Fitting a nanobody to a DUF3572 family protein

How does a binder cover a surface where oily side chains lie among charges, amides and exposed backbone? Burying hydrocarbon is generally favorable, but a polar group stripped of water needs a new partner. That is the problem posed by this largely helical site on a DUF3572 family protein from Hyphomicrobiales.

Target sequence: MADAEDTAIAVLVWLAGEPELMGRFLALTGLEASNMRDAAKEPGFLAGVLGFLMNHEPTLMDFCAATDTKPETVARAFHALGGAGEAG

Starting nanobody: EVQLVESGGGVVQPGGSLRLSCAASGFTISAMSTYWYRQAAGIERELIASIDSEGNTYYVDSVKGRFTISRDNSENTMYLQMNSLRAEDTGLYYCTALEQVGPRGGLLRFRTYWGQGTLVTVSS

The two are predicted to dock like this:
Amino acid sequence: MADAEDTAIAVLVWLAGEPELMGRFLALTGLEASNMRDAAKEPGFLAGVLGFLMNHEPTLMDFCAATDTKPETVARAFHALGGAGEAG
Amino acid sequence: EVQLVESGGGVVQPGGSLRLSCAASGFTISAMSTYWYRQAAGIERELIASIDSEGNTYYVDSVKGRFTISRDNSENTMYLQMNSLRAEDTGLYYCTALEQVGPRGGLLRFRTYWGQGTLVTVSS
């Protein structure tokens, strides 16, 4: 649990230095930069950050290369934080 | 209703090949990011390969160069071609799909669908 949250926070820190990707994240969430801090306090936000990476392989790979993280660690963190309920 | 059904598992010798299939229903396979996970006995399921809606692929180091993920949109099916199989490839193989269910209040939400798994056993 704590390791999964640490992974999600590392993604946020990394995104802060990536203007194009941060812009894409804001567009997908419907957030403005001014709303980000309040949104980050909501339950489920961190799982969504990890899902943003999981849903686009080039972004996932860029994060992993920049931070020396394995993609399977991001996947594990995503499922550990309990994204949307599983079907089936 | 979204369903994923894996098939193609079996028993093979080291060095052998298998092709796994993941038949999708209730959605278009190319519209979602889809993944192969495997679970060895006593271990958590782990990601081994993926293909996103744009066709970008990823493989973990232990399968890179041996496994190939692909899909056939006319059959709405994803495949995992497994070559040069090793004993450590033994496990239950699952396909998954990741559906973005839209933002709500600034939160991205995702739904993960899982198949039931297909067993691969590599032994001499």
């Amino acid at each position: 649990m704590a390791d999964a949250e640490d992974t999600a926070i590392a993604v946020l820190v990394w995104l802060a230095g990536e203007p194009e990707l941060m812009g894409r994240f804001l567009a997908l969430t419907g957030l403005e930069a001014s709303n980000m801090r309040d949104a980050a306090k909501e339950p489920g936000f961190l799982a969504g950050v990890l899902g943003f990476l999981m849903n686009h392989e080039p972004t996932l790979m860029d994060f992993c290369a920049a931070t020396d993280t394995k993609p399977e660690t991001v996947a594990r963190a995503f499922h550990a934080l309990g994204g949307a309920g599983e079907a089936g | 209703e979204v369903q994923l059904v894996e098939s193609g598992g079996g028993v093979v010798q080291p060095g052998g090949s298998l092709r796994l299939s993941c038949a999708a229903s209730g959605f278009t396979i190319s519209a979602m990011s889809t993944y192969w996970y495997r679970q060895a006995a006593g271990i958590e399921r782990e990601l081994i390969a993926s293909i996103d809606s744009e066709g970008n692929t990823y493989y973990v180091d232990s399968v890179k160069g041996r496994f190939t993920i692909s899909r056939d949109n006319s059959e709405n099916t994803m495949y995992l071609q497994m070559n040069s199989l090793r004993a450590e490839d033994t496990g239950l193989y699952y396909c998954t799909a990741l559906e973005q269910v839209g933002p709500r209040g600034g939160l991205l939400r995702f739904r993960t669908y899982w198949g039931q798994g297909t067993l691969v056993t590599v032994s001499s």

The structures and the effects on binding described here are all inferred by computation, not measured. Residues are numbered sequentially along each chain, without an antibody numbering scheme. Every substitution is in the binder, whose variable loops are CDR1, CDR2 and CDR3, and each variant is made from, and compared with, the best design so far.

What happens when CDR3 receives p.Leu107Ile/p.Arg111Val?

Prediction: The pair is expected to enhance affinity. Ile107 keeps leucine's contacts with target Glu42 and Phe45 and adds Gly44, perhaps because its branch point lies closer to the backbone. Val111, like arginine, only grazes the target's tail, while binder Trp114 gains a backbone hydrogen bond with target Ala87. This variant alone cannot divide the credit, and both substitutions are carried forward.

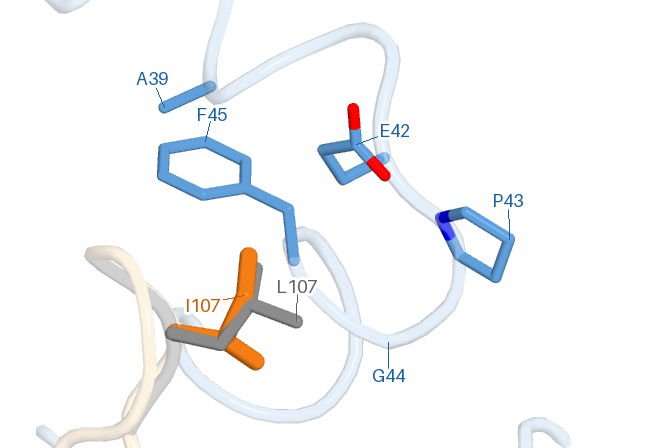
The p.Leu107Ile substitution, with the old side chain in gray, the new one in orange and target residues, including Glu42, Gly44 and Phe45, in blue. Each close-up shows one of several predicted models, with close polar atoms joined by dashes; the text counts only contacts that most of the models share.

How does p.Gly106Ser, one position earlier in the loop, affect binding?

Prediction: Predicted binding is essentially unchanged. Glycine brushes target Thr29, Leu31 and Phe45, whereas serine hydrogen-bonds to the Thr29 backbone and rests against Leu31. However, binder Pro103 leaves target Thr29, and binder Trp114 loses its hydrogen bond to target Glu86. Gains and losses may cancel, and the variant is set aside.

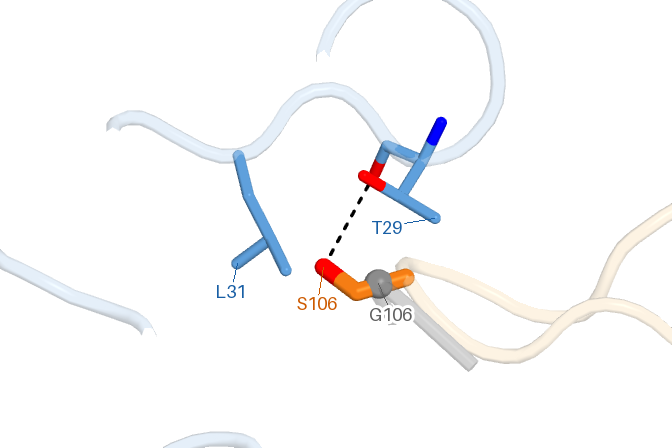
The p.Gly106Ser substitution beside target Thr29 and Leu31.

What follows from placing two polar side chains in CDR3 with p.Gly106Asn/p.Leu108His?

Prediction: Predicted affinity falls sharply. Leu108 sits among target Phe25, Leu28, Thr29, Gly48 and Phe52, a mostly nonpolar patch, but histidine finds no lasting contact. Asn106 merely skims target Thr29. Losing the leucine's packing is the likelier cause, although the two substitutions are not separated here. Neither is kept.

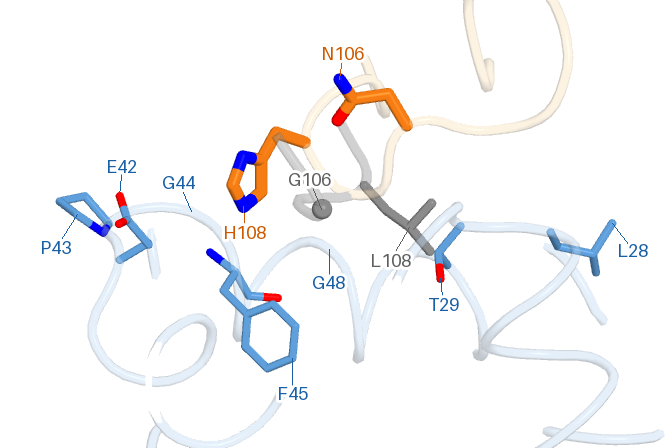
The p.Gly106Asn/p.Leu108His pair, with target residues including Leu28, Thr29, Phe45 and Gly48.

What if p.Val111Arg restores the original arginine?

Prediction: The reversal is predicted to be tolerated, with little change either way. Both side chains lie only loosely against target Ala84 and Gly85, though with arginine binder Trp114 lets go of target Glu86. Since this variant differs from the start only by Ile107, the isoleucine probably accounts for the earlier gain. The best design so far retains Val111.

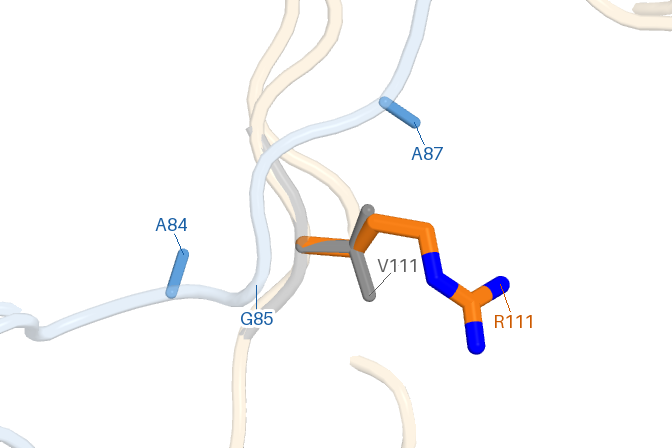
The p.Val111Arg substitution near target Ala84, Gly85 and Ala87.

How does the design respond to p.Glu54Pro/p.Leu98Arg, in CDR2 and CDR3?

Prediction: Predicted binding is greatly reduced, and the variant is dropped. Beforehand, binder Glu54 hardly reaches target His56, while binder Leu98 lies against target Met54, Asn55 and Phe78. The variant cannot be placed reliably on the target, so its contacts are unknown. Arginine may bring charge into a partly nonpolar seat, proline may distort CDR2, or both.

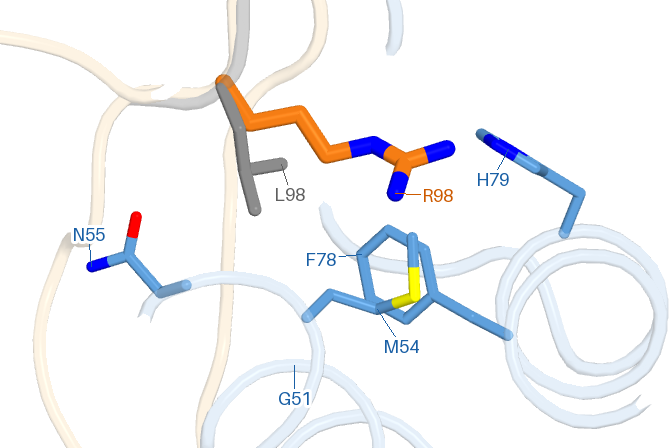
The p.Leu98Arg substitution, laid onto the earlier design's pose, with target residues including Met54, Asn55 and Phe78.

What does removing a CDR2 hydroxyl through p.Tyr58Phe do?

Prediction: Predicted affinity stays about level. Phenylalanine preserves the ring's packing against target Met61 and Pro71 but cannot make tyrosine's hydrogen bond to target Glu72. That bond seems to contribute little, perhaps because water serves the glutamate equally well. Tyr58 stays.

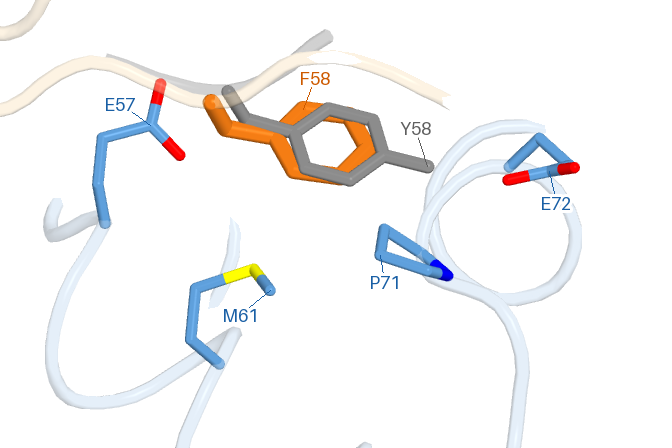
The p.Tyr58Phe substitution among target Glu57, Met61, Pro71 and Glu72.

What is the effect of p.Leu108Ser on its own?

Prediction: This substitution is expected to reduce affinity. Serine hydrogen-bonds to the backbone of target Leu28 and Thr29 and still touches Thr29, but it gives up leucine's packing with target Phe25, Leu28, Gly48 and Phe52. Binder Phe110 picks up the last two of these. The new bonds apparently cannot repay the loss of buried hydrocarbon, and Leu108 remains.

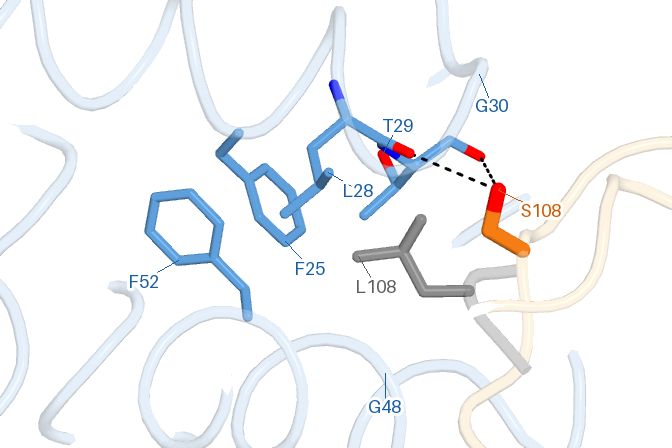
The p.Leu108Ser substitution, with target residues including Phe25, Leu28, Thr29 and Phe52.

Where does p.Ser33Leu/p.Glu54Ala, spanning CDR1 and CDR2, take the design?

Prediction: Predicted affinity decreases. Ser33 hydrogen-bonds to target Asn55, including its backbone, whereas leucine can only lean on that residue. Ala54 loses glutamate's faint contact with target His56. Nearby, binder Asp52 loses its bond to the target Glu57 backbone, and binder Asn56 comes away from target Glu57 and Pro58. This loosening may explain the result, but either substitution could cause it, and both are discarded.

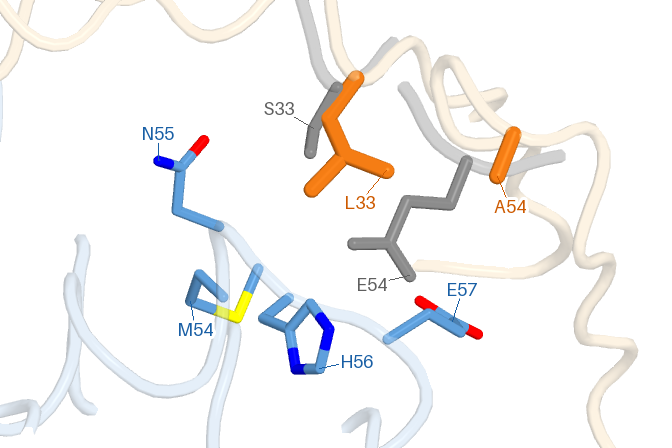
The p.Ser33Leu/p.Glu54Ala pair alongside target Met54, Asn55, His56 and Glu57.

What comes of the two smaller side chains in p.Tyr58Ile/p.Leu98Ala?

Prediction: The combination is predicted to be damaging and is not adopted. Ile58 still meets target Met61 and Pro71, trading the bond to Glu72 for contacts with Glu57 and Leu60. Ala98 abandons target Met54 and Phe78 and scarcely reaches Asn55. Binder Asp52 also ends up close to the like charge of target Glu57. Lost packing and repulsion are both plausible costs, with neither substitution isolated.

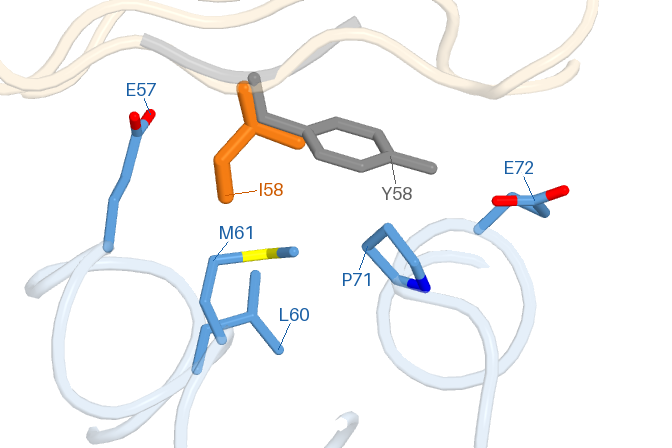
The p.Tyr58Ile substitution among target Glu57, Leu60, Met61, Pro71 and Glu72.

How does CDR3 take to the proline of p.Ile107Pro?

Prediction: Predicted affinity falls. Isoleucine lies against target Glu42, Gly44 and Phe45, while proline holds no steady contact. Binder Thr112 and Tyr113 also lose contacts with target Ala87. Proline's ring restricts the backbone, so it may reshape the loop as well as shorten the side chain's reach. Ile107 is retained.

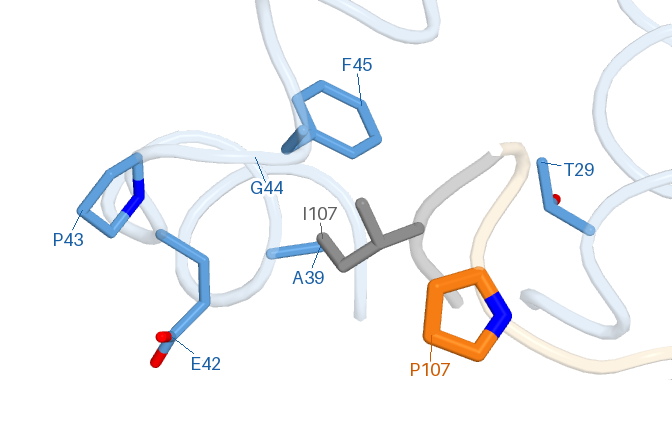
The p.Ile107Pro substitution, with target residues including Glu42, Gly44 and Phe45.

What about exchanging a ring for a flexible chain at the end of CDR3, with p.Tyr113Met?

Prediction: Predicted binding is reduced. Both side chains touch target Ala87, so that contact does not explain the difference. The flanking binder residues Thr112 and Trp114, however, lose their backbone hydrogen bonds with Ala87. Tyrosine may help hold this stretch in line with the target's terminal strand, and it stays.

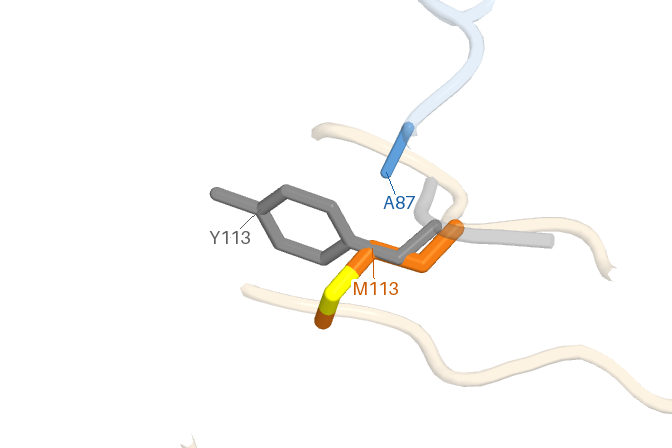
The p.Tyr113Met substitution next to target Ala87.

What results when p.Ser33Ile/p.Gly102Pro alters CDR1 and CDR3 together?

Prediction: Predicted affinity rises. Ile33 gives up serine's hydrogen bonds to target Asn55 and settles against target Glu57, while binder Gln100 now bonds to Asn55. Position 102 has no stable target contact before or after, but proline may stiffen the loop in a useful shape. Some contacts disappear, including that of binder Pro103 with target Thr29, so the contacts give no full explanation. Neither substitution can be credited alone, and both join the best design so far.

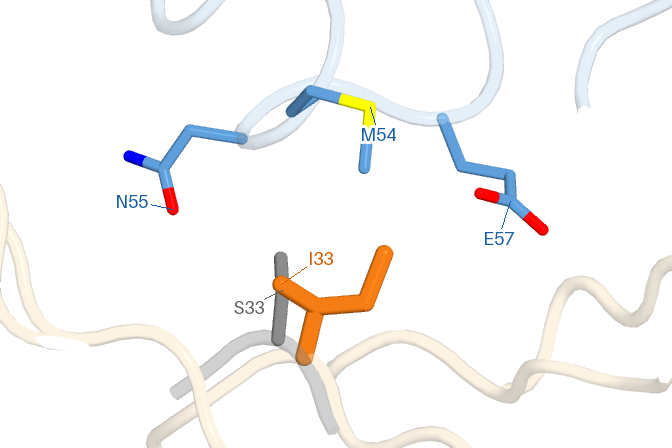
The p.Ser33Ile substitution near target Met54, Asn55 and Glu57.

How do two serines in CDR3, p.Gly105Ser/p.Phe110Ser, fare?

Prediction: Together they are expected to reduce affinity. Position 105 makes no lasting contact with either residue in place. Phe110 spreads over target Gly51, Asn55 and Phe78 and pairs its backbone with target Gly85. Ser110 bonds to Asn55 and still touches Phe78 but loses the rest, and binder Gln100 no longer bonds to Asn55. The missing ring is the likelier cost, though the loop may also need glycine's flexibility. Neither serine is kept.

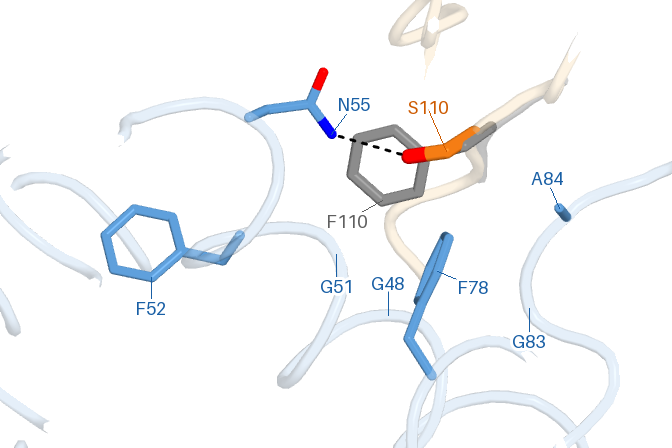
The p.Phe110Ser substitution, with target residues including Gly51, Asn55 and Phe78.

What if CDR2 becomes less polar through p.Ser50Ala/p.Asn56Phe?

Prediction: Predicted affinity decreases, so the pair is left behind. Alanine cannot reproduce the hydrogen bond from Ser50 to target Glu57. Phe56 rests on target Pro58, which asparagine only brushes in the best design so far. Depriving a carboxylate of its partner may outweigh the added packing, although the phenylalanine could carry a cost of its own.

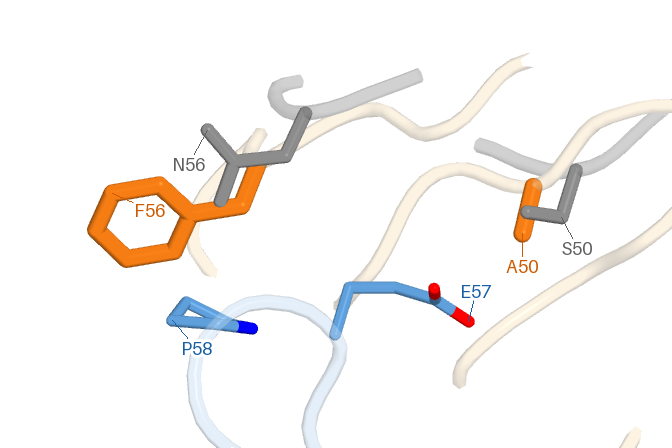
The p.Ser50Ala/p.Asn56Phe pair beside target Glu57 and Pro58.

What does p.Tyr35Asn, a swap between hydrogen-bonding side chains in CDR1, bring?

Prediction: It is predicted to be severely damaging. Tyr35 both presses against target Met54 and hydrogen-bonds to its backbone. With asparagine, no dependable arrangement of the complex emerges. The short amide presumably supplies neither the ring's surface nor the hydroxyl's reach, and Tyr35 is preserved.

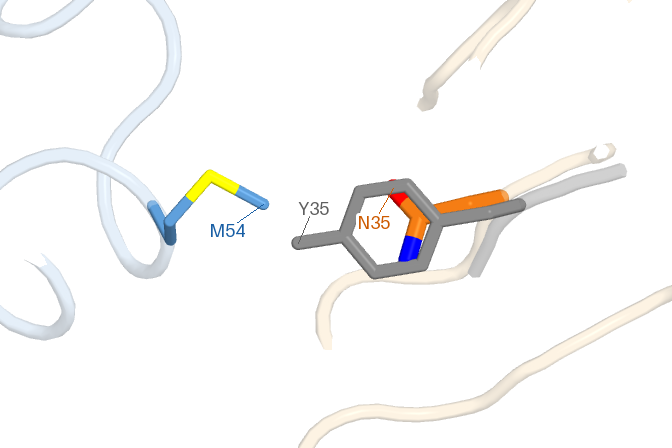
The p.Tyr35Asn substitution with target Met54.

How does p.Gly106Ser behave in the design that carries Ile33 and Pro102?

Prediction: Predicted binding is improved, and Ser106 is carried forward. Serine fits against target Thr29 and Leu31, where glycine makes only glancing contact, although binder Ile33 loses its packing with target Glu57. The same substitution is neutral in the earlier background, where binder Pro103 loses target Thr29 as serine arrives. Here that contact is already absent, so serine may add packing at less cost.

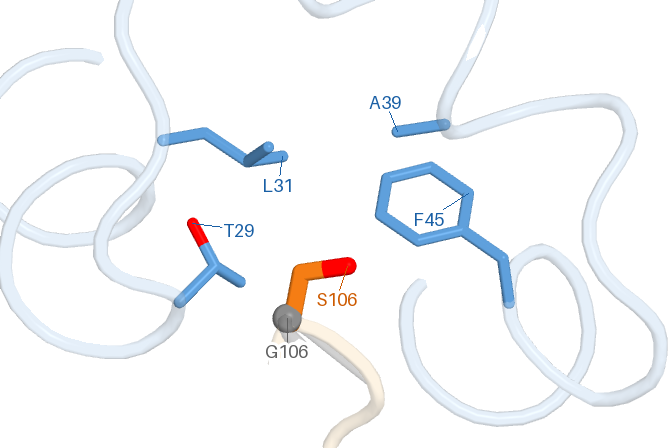
The p.Gly106Ser substitution among target Thr29, Leu31, Ala39 and Phe45.

What does adding a hydroxyl to CDR1 with p.Ala31Ser do?

Prediction: Predicted affinity hardly moves. Neither alanine nor serine has a persistent contact with the target, which probably explains the indifference. Ala31 stays.

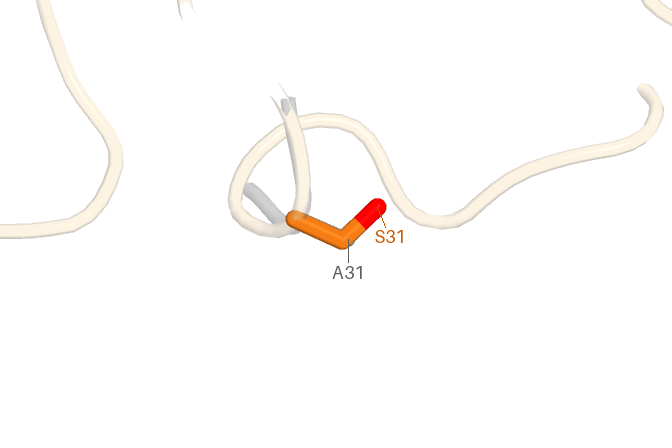
The p.Ala31Ser substitution, with no target residue close enough to be drawn.

The best design overall carries p.Ser33Ile/p.Gly102Pro/p.Gly106Ser/p.Leu107Ile/p.Arg111Val. Its predicted binding is greatly improved over the starting nanobody, and its interface is modelled with confidence.

Final sequence: EVQLVESGGGVVQPGGSLRLSCAASGFTISAMITYWYRQAAGIERELIASIDSEGNTYYVDSVKGRFTISRDNSENTMYLQMNSLRAEDTGLYYCTALEQVPPRGSILRFVTYWGQGTLVTVSS

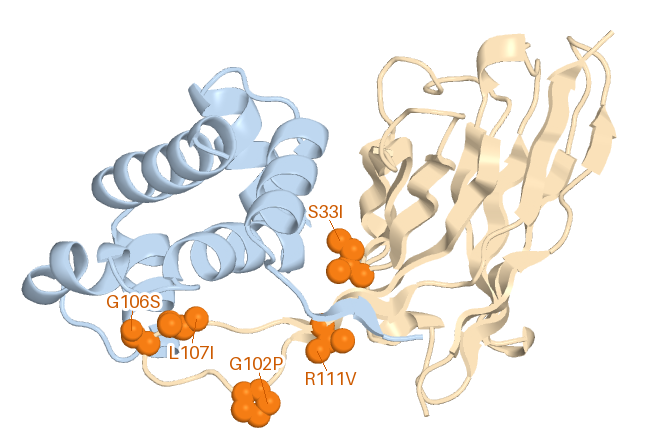
The whole final complex, with the target in pale blue, the binder in pale orange and the side chains that differ from the start as orange spheres.

What, then, does this target want from a binder? The predictions favor a CDR3 that lays nonpolar side chains across the target's helices: Leu108 in the patch around target Phe25 and Phe52, and Ile107 against target Gly44 and Phe45. Paired substitutions suggest the same for binder Leu98 and Phe110 near target Phe78. A small serine at binder position 106 helps once Ile33 and Pro102 are present, and tyrosine at 113 appears to support backbone pairing with the target's terminal strand.

Outside CDR3, the predictions favor binder Tyr35 on target Met54, a ring at binder position 58 over target Met61 and Pro71, with the hydroxyl optional, and probably a hydrogen-bond donor at binder position 50 for target Glu57. Binder positions 31 and 111 accept the alternatives tried. The predictions disfavor polar replacements for Leu108, proline at 107, methionine at 113, a short amide at 35 and, less certainly, a charged or very small side chain at 98 or serine at 110.